Designing a minibinder for riboflavin kinase

The target is riboflavin kinase from Bacteria candidate phyla.

Target sequence: MKFRRKVYHGSKIGRKIGFPTINLNIRHFDEHHGHGVYICRIAISGEHHNGLLYFGPKMNHPGNVLEIYIQNFHRTIYGQWISFEVGKKIRKAMTFKTTDSLKKQIQKDLEQGLIRI

Starting binder, the first template: MQTLKELINEFLKIADPDDVEIRAELSDLLTGSEEERIEEAKYIIEAFREGGFSDLSPEEYEIIKKIVEKLAKELQ

Structure prediction before any mutation:
């Protein structure tokens, strides 16, 4: 399912653990998707990228967030509009006691969802 | 010359049937309360002006442009 959203800054925690994210408006996403982590394909200026999408609650946030980590992507695109296509759900939303456990889980998600030979 | 409904129907004839969100957003301009329609119109105008529909084909883009122009006039 395809979406078009404006890009906002992600959290400091993603940057600290080496997986910077972009934040997106949740507008109607919950009408089609439950909480969890999904593979996604992102189009930016006609280029295609692979990523991980998170939809669900976040500590110290009133309600749900919609975030994407774009694999191997280092350009600043805040304030720009992107399109993305949501693919398979690879896991449920989880809570993490430490940033190390969060980092390890994201590495597992990338292995399961995005990186094959 | 063309009504909003005619422009939206024209777009829907050529749009990707799997582009579910834009099809729903355009249909919402014709349905719902006056307040809901105005909010949807403002969202679509802002998205267009910021480049949010740049992935559309040239044909789709020209129709969306006409829709946005009509919405902007009606909100004046």
């Amino acid at each position: 399912m395809k979406f078009r959203r404006k890009v906002y800054h992600g959290s400091k925690i993603g940057r600290k653990i080496g997986f910077p994210t972009i934040n997106l408006n949740i507008r109607h996403f919950d009408e089609h998707h439950g909480h969890g982590v999904y593979i996604c394909r992102i189009a930016i200026s006609g280029e295609h990228h692979n990523g991980l999408l998170y939809f669900g609650p976040k500590m110290n946030h009133p309600g749900n967030v919609l975030e994407i980590y774009i694999q191997n992507f280092h350009r600043t695109i805040y304030g720009q509009w992107i399109s993305f296509e949501v693919g398979k759900k690879i896991r449920k939303a989880m809570t993490f006691k430490t940033t190390d456990s969060l980092k390890k889980q994201i590495q597992k998600d990338l292995e399961q969802g995005l990186i094959r030979i | 010359m063309q009504t909003l409904k005619e422009l939206i129907n024209e777009f829907l004839k050529i749009a990707d049937p799997d582009d579910v969100e834009i099809r729903a957003e355009l249909s919402d301009l014709l349905t719902g309360s006056e307040e809901e329609r105005i909010e949807e119109a403002k969202y679509i105008i802002e998205a267009f002006r910021e480049g949010g529909f740049s992935d559309l084909s040239p044909e789709e883009y020209e129709i969306i442009k006409k829709i946005v122009e009509k919405l902007a006039k009606e909100l004046q």

All structures and binding outcomes here are computed; none comes from an experiment.

1. Binder E21 touches target F3 and forms a salt bridge with target R5, while binder A47 rests on target W81. For predicted binding, is the E21D, A47M variant an upgrade or a downgrade? Result: An upgrade, and it becomes the template. D21 keeps both contacts and adds hydrogen bonds to the target backbone at K2 and R4, while M47 lies against target W81. The shorter acid may draw the backbones together, and methionine offers more nonpolar surface, but their contributions cannot be separated.

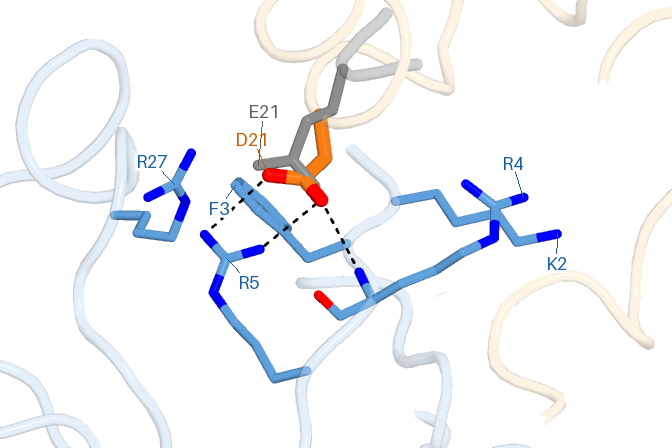
E21D beside target K2, F3, R4, R5 and R27, with the old side chain gray, the new one orange and target residues blue. The close-ups each come from a single predicted structure, whose polar contacts are dashed; a bond that most other predictions lack is treated as absent in the text.

2. Binder A24 touches target H28, and binder E50 pairs with target K6 and contacts target W81. Judge the A24R, E50Q variant: does predicted binding drop? Result: Yes, it drops, so the template stays. R24 gains a salt bridge with target E31. Q50 hydrogen-bonds to target W81 but loses the K6 salt bridge, which may be the cost.

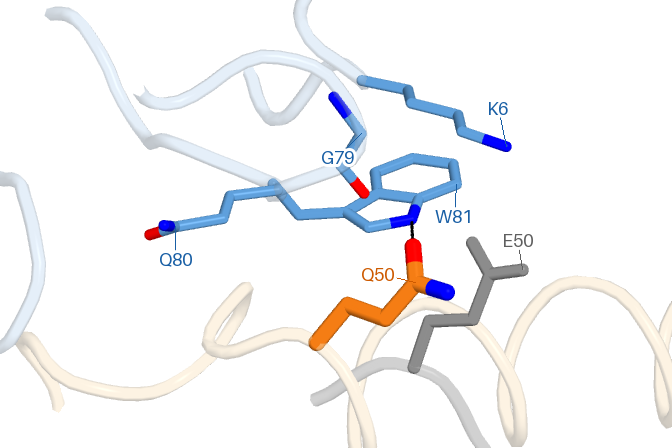
E50Q with target K6, G79, Q80 and W81.

3. Binder Y43 leans on target R27 and W81, and binder A24 on target H28. How does A24R with Y43I look for binding? Result: Promising: predicted binding improves, and this is the new template. R24 again pairs with target E31, I43 keeps only the W81 contact, and binder E46 now meets that tryptophan too. A compact hydrophobe may let the helix settle better, though neither mutation is tested alone.

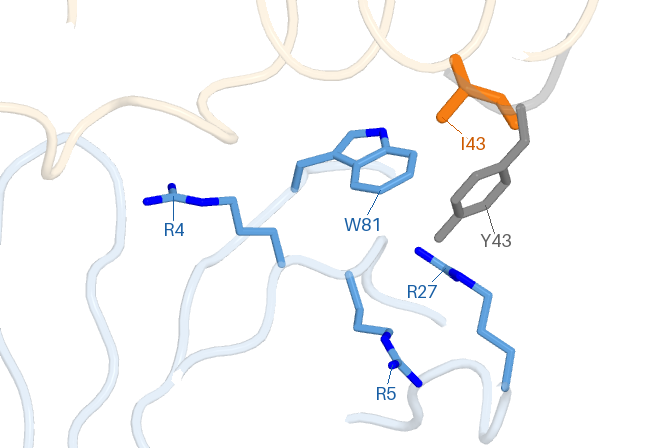
Y43I with target R4, R5, R27 and W81.

4. Binder R24 contacts target H28 and E31, while binder E50 lies against target W81, bonded backbone to backbone. Is R24Y with E50A an upgrade or a downgrade? Result: A large predicted downgrade, with no reliable placement on the target. Tyrosine cannot form the salt bridge and alanine covers little of the tryptophan, so either could be responsible.

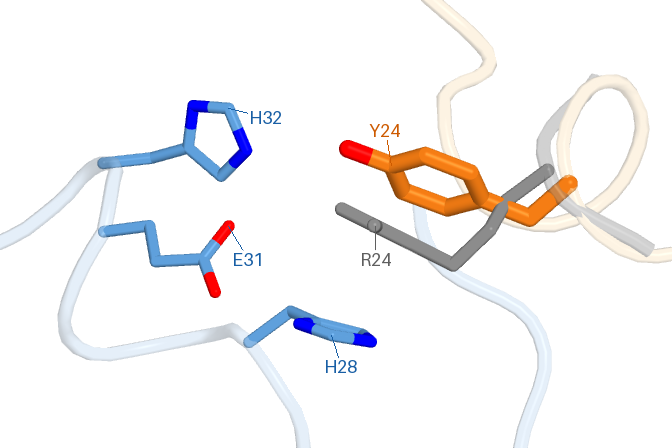
R24Y with target H28, E31 and H32.

5. Binder V20 sits against target M1 and F3 and bonds to the backbone of target K2. Binder F53 touches target R4. Judge the V20T, F53Y variant: does binding drop? Result: Yes, sharply in the prediction, and the binding geometry is uncertain. Each mutation brings a hydroxyl to a nonpolar side chain, perhaps where it finds no partner.

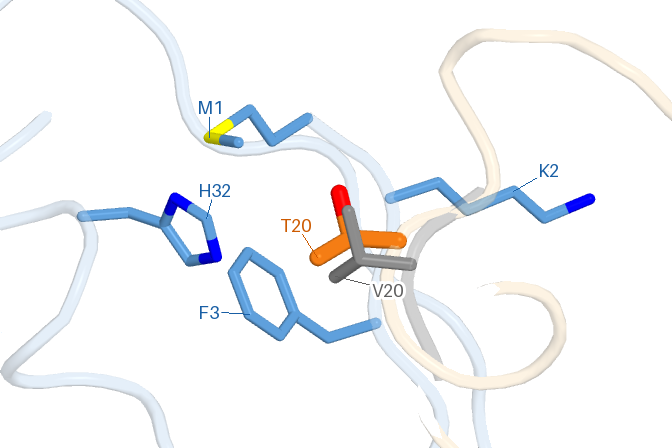
V20T with target M1, K2, F3 and H32.

6. Binder M47 lies against target R4 and W81, and binder L56 only grazes target R4. How does M47L with L56V look for binding? Result: Poor; predicted binding deteriorates greatly. Both new residues keep the old partners, so the contacts do not explain the loss. Branched leucine may fit less well than flexible methionine.

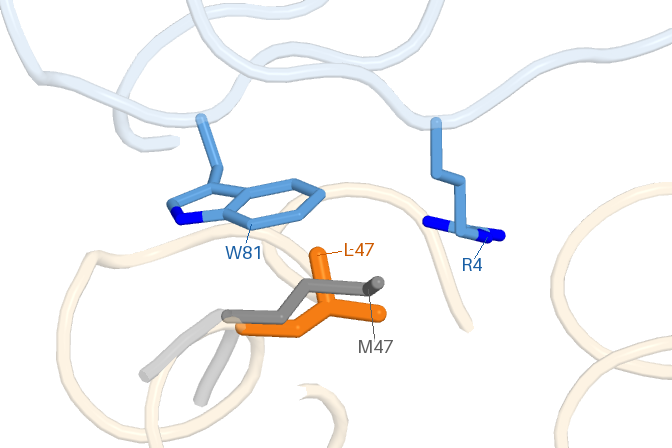
M47L with target R4 and W81.

7. Binder D18 makes a backbone hydrogen bond with target K2, and binder M47 contacts target R4 and W81. Is the D18E, M47F variant an upgrade or a downgrade? Result: A steep computed downgrade, without a dependable bound structure. A rigid ring may not fit where methionine does, although the longer acid could also disturb the binder's loop.

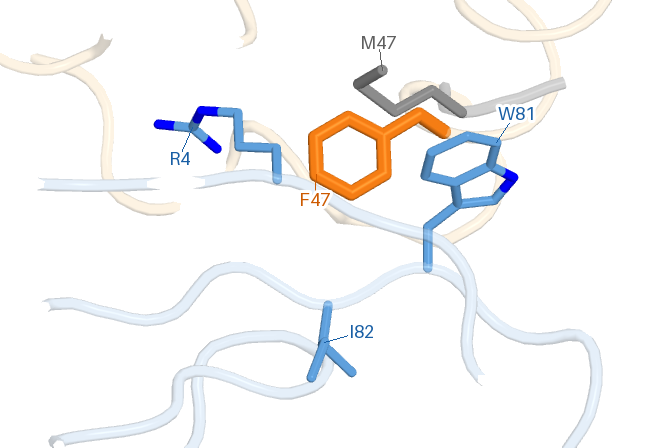
M47F with target R4, W81 and I82.

8. Binder S54 hydrogen-bonds to the backbone of target S45 and G46, and binder M47 rests on target R4 and W81. Judge S54D with M47L: does binding drop? Result: Yes, the predicted fall is large, and the docking is unclear. Aspartate lacks serine's hydrogen-bond donor, but leucine at 47 is also suspect after variant 6.

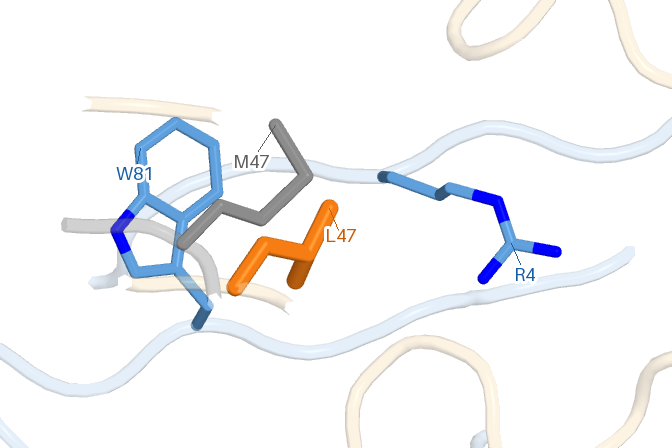
M47L beside target R4 and W81.

9. Binder V20 contacts target M1, K2 and F3, whereas binder G51 hardly reaches target W81. How does V20M with G51Y look for binding? Result: Poor; modelled binding deteriorates badly. Y51 gains contacts with target R4, W81 and S83. M20 touches target M1 and H32 but loses F3 and the K2 backbone bond, which plausibly outweighs those gains.

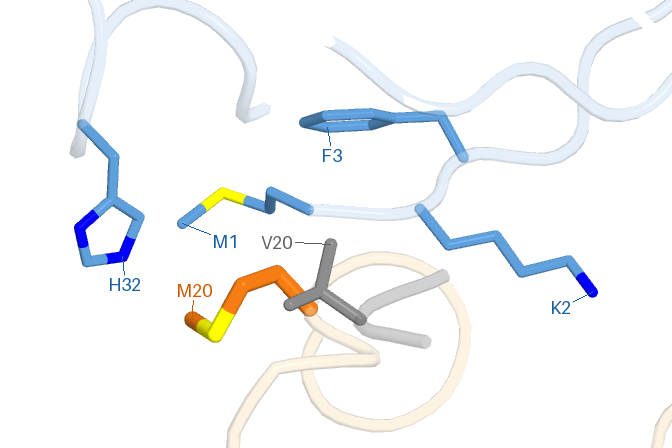
V20M with target M1, K2, F3 and H32.

10. Binder D18 bonds to the backbone of target K2, while binder D19 touches K2 and forms a salt bridge with target R4. Is D18S with D19N an upgrade or a downgrade? Result: A major predicted downgrade, with no trustworthy placement. Removing two negative charges probably weakens attraction to this basic stretch of the target.

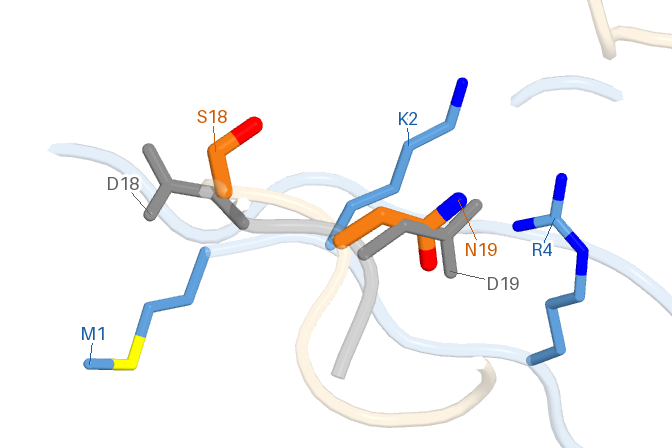
D19N and D18S with target M1, K2 and R4.

11. Binder D21 contacts target F3, R4 and R5, and binder R24 contacts target H28 and E31. Judge the D21E, R24A variant, which restores both starting residues: does binding drop? Result: Yes, predicted binding falls heavily, and the arrangement is unresolved. Alanine cannot pair with target E31, and the longer acid may lose the bond to target R4's backbone.

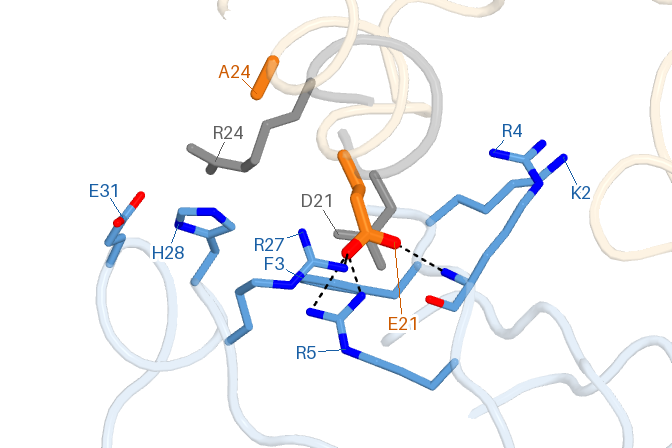
D21E and R24A with target K2, F3, R4, R5, R27, H28 and E31.

12. Binder E50 lies against target W81, which binder G51 only brushes. How does E50T with G51Y look for binding? Result: Unremarkable, with predicted binding about unchanged, so the template stays. T50 touches target Q80 and hydrogen-bonds to the W81 backbone, while Y51 meets target S45. Tyrosine can evidently be accommodated here, which casts more suspicion on V20M in variant 9.

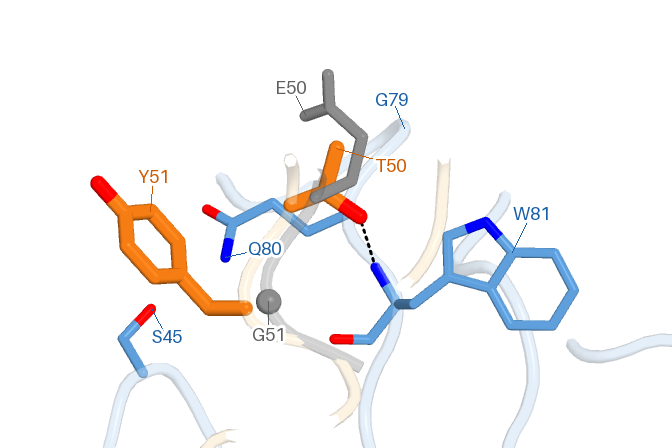
E50T and G51Y with target S45, G79, Q80 and W81.

13. Binder E46 forms a salt bridge with target K6 and touches target W81, which binder G51 scarcely contacts. Is E46M with G51F an upgrade or a downgrade? Result: A severe predicted downgrade, leaving the binder's position in doubt. Since variant 12 tolerates a ring at 51, losing the acid at 46 seems the likelier cause.

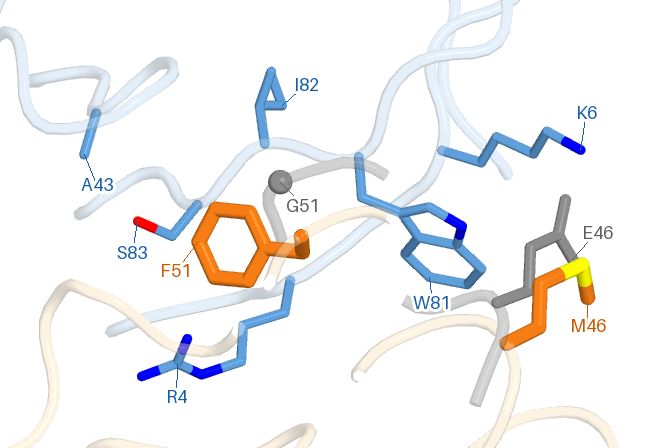
G51F and E46M with target R4, K6, A43, W81, I82 and S83.

14. Binder D19 pairs with target R4, and binder E25 with target R27. Judge the D19E, E25L variant: does binding drop? Result: No, it holds roughly steady in the model, and the template is retained. E19 keeps its salt bridge, while L25 barely reaches target R27. Elsewhere, binder D16 gains a salt bridge with target K2, but some contacts with target W81 and R4 disappear, so gains and losses may cancel.

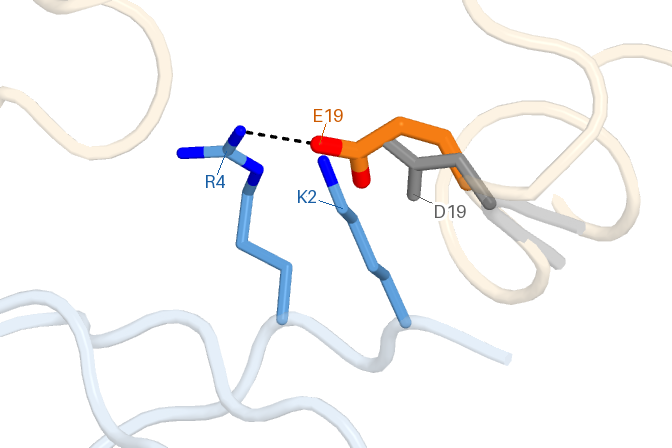
D19E with target K2 and R4.

15. Binder D19 contacts target K2 and R4, and binder M47 contacts target R4 and W81. How does D19E with M47L look for binding? Result: Poor; computed binding deteriorates sharply, and no convincing complex emerges. D19E is tolerated in variant 14, whereas every variant carrying M47L fares badly, so leucine is the probable cause.

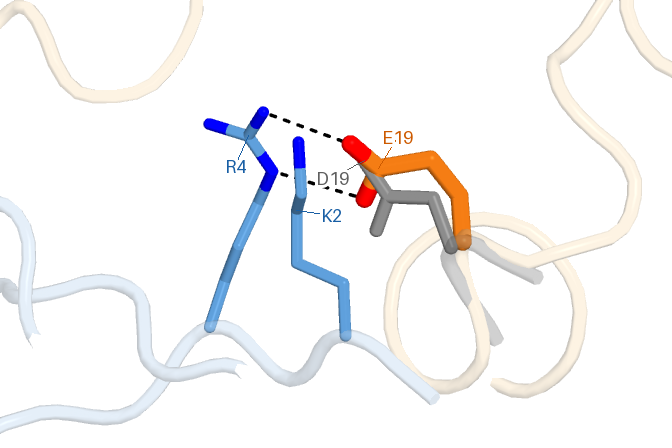
D19E beside target K2 and R4.

16. Binder E46 pairs with target K6, and both it and binder E50 touch target W81. Is E46K with E50A an upgrade or a downgrade? Result: A large predicted downgrade, with an uncertain binding mode. Lysine at 46 would be expected to repel target K6, and alanine at 50 again offers the tryptophan little surface.

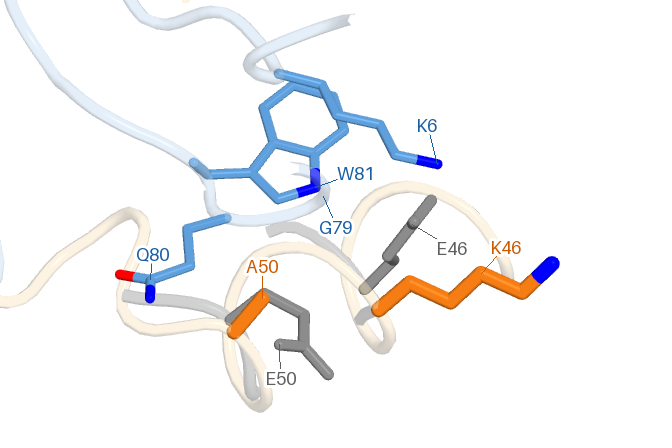
E50A and E46K with target K6, G79, Q80 and W81.

17. Binder E50 touches target W81 and bonds to its backbone, while binder K66 has no lasting target contact. Judge the E50Q, K66E variant: does predicted binding drop? Result: No, it climbs, and this becomes the template. Q50 keeps the same contacts and E66 makes no steady ones, so contacts do not explain the gain. Unlike in variant 2, binder E46 already pairs with target K6, perhaps making the charge at 50 dispensable. E66 may add long-range attraction to this basic surface.

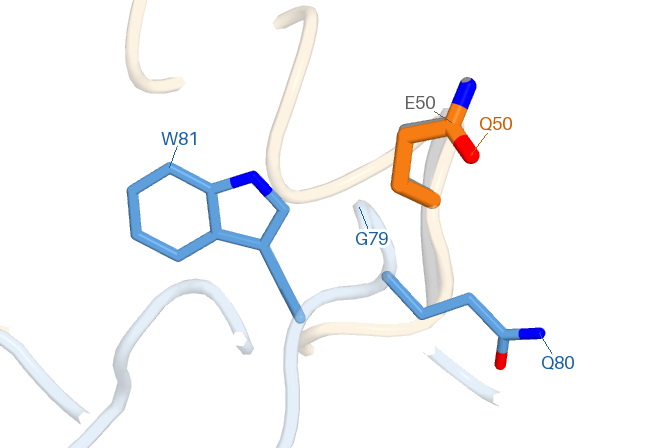
E50Q with target G79, Q80 and W81.

18. Binder D16 only skims target K2, while binder E46 pairs with target K6 and hydrogen-bonds to target W81. How does D16L with E46S look for binding? Result: Poor; predicted binding deteriorates greatly, with no reliable placement. Serine cannot replace the salt bridge, which fits the other losses at 46, though removing the acid at 16 may contribute.

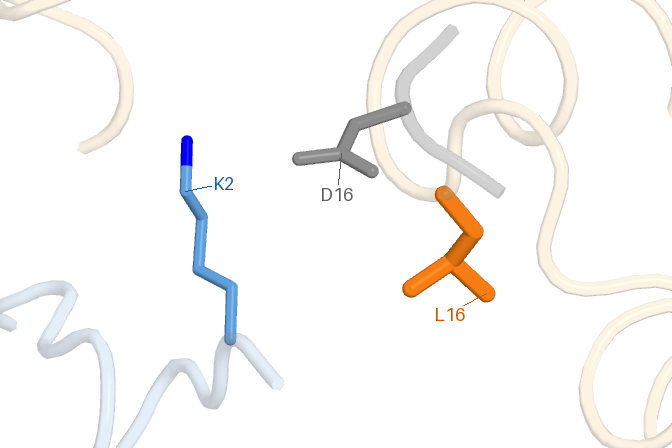
D16L near target K2, with the variant laid onto the earlier design's pose.

The best design is variant 17, carrying E21D, A24R, Y43I, A47M, E50Q and K66E. Its interface is confidently modelled, and its predicted binding is far better than the starting binder's.

Final sequence: MQTLKELINEFLKIADPDDVDIRRELSDLLTGSEEERIEEAKIIIEMFRQGGFSDLSPEEYEIIKEIVEKLAKELQ

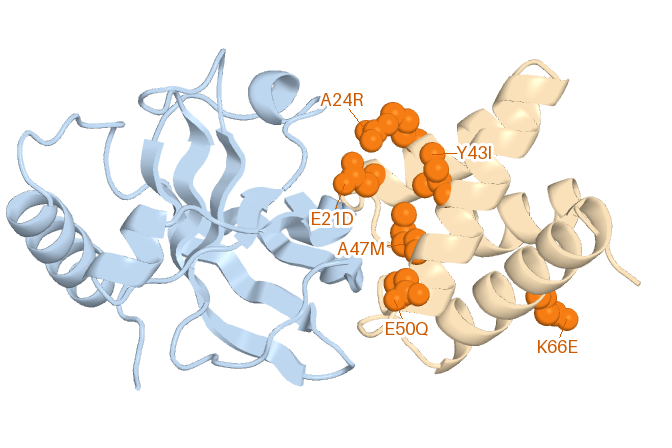
The whole final complex, with the target pale blue, the binder pale orange and side chains that differ from the start as orange spheres.

What does this target want? The predictions favor acids facing its basic residues: binder D19 and D55 at target R4, D55 also at target K2, a short D21 at target R5, and E46 at target K6. They favor backbone hydrogen bonds from binder D18 and V20 to target K2, with compact, nonpolar valine against target M1 and F3.

Around target W81, the preferred binder residues are I43, flexible M47 and a polar residue such as glutamine at 50. Binder F53 rests on target R4, S54 bonds to the target's S45–G46 loop, and R24 lies against target H28, although its charge sits close to target R5 and R27.

Because mutations come in pairs, individual blame remains an inference. Still, the predictions argue against removing the binder's acid at 46 or both acids at 18 and 19, and against leucine or phenylalanine at 47, threonine or methionine at 20, and alanine at 50.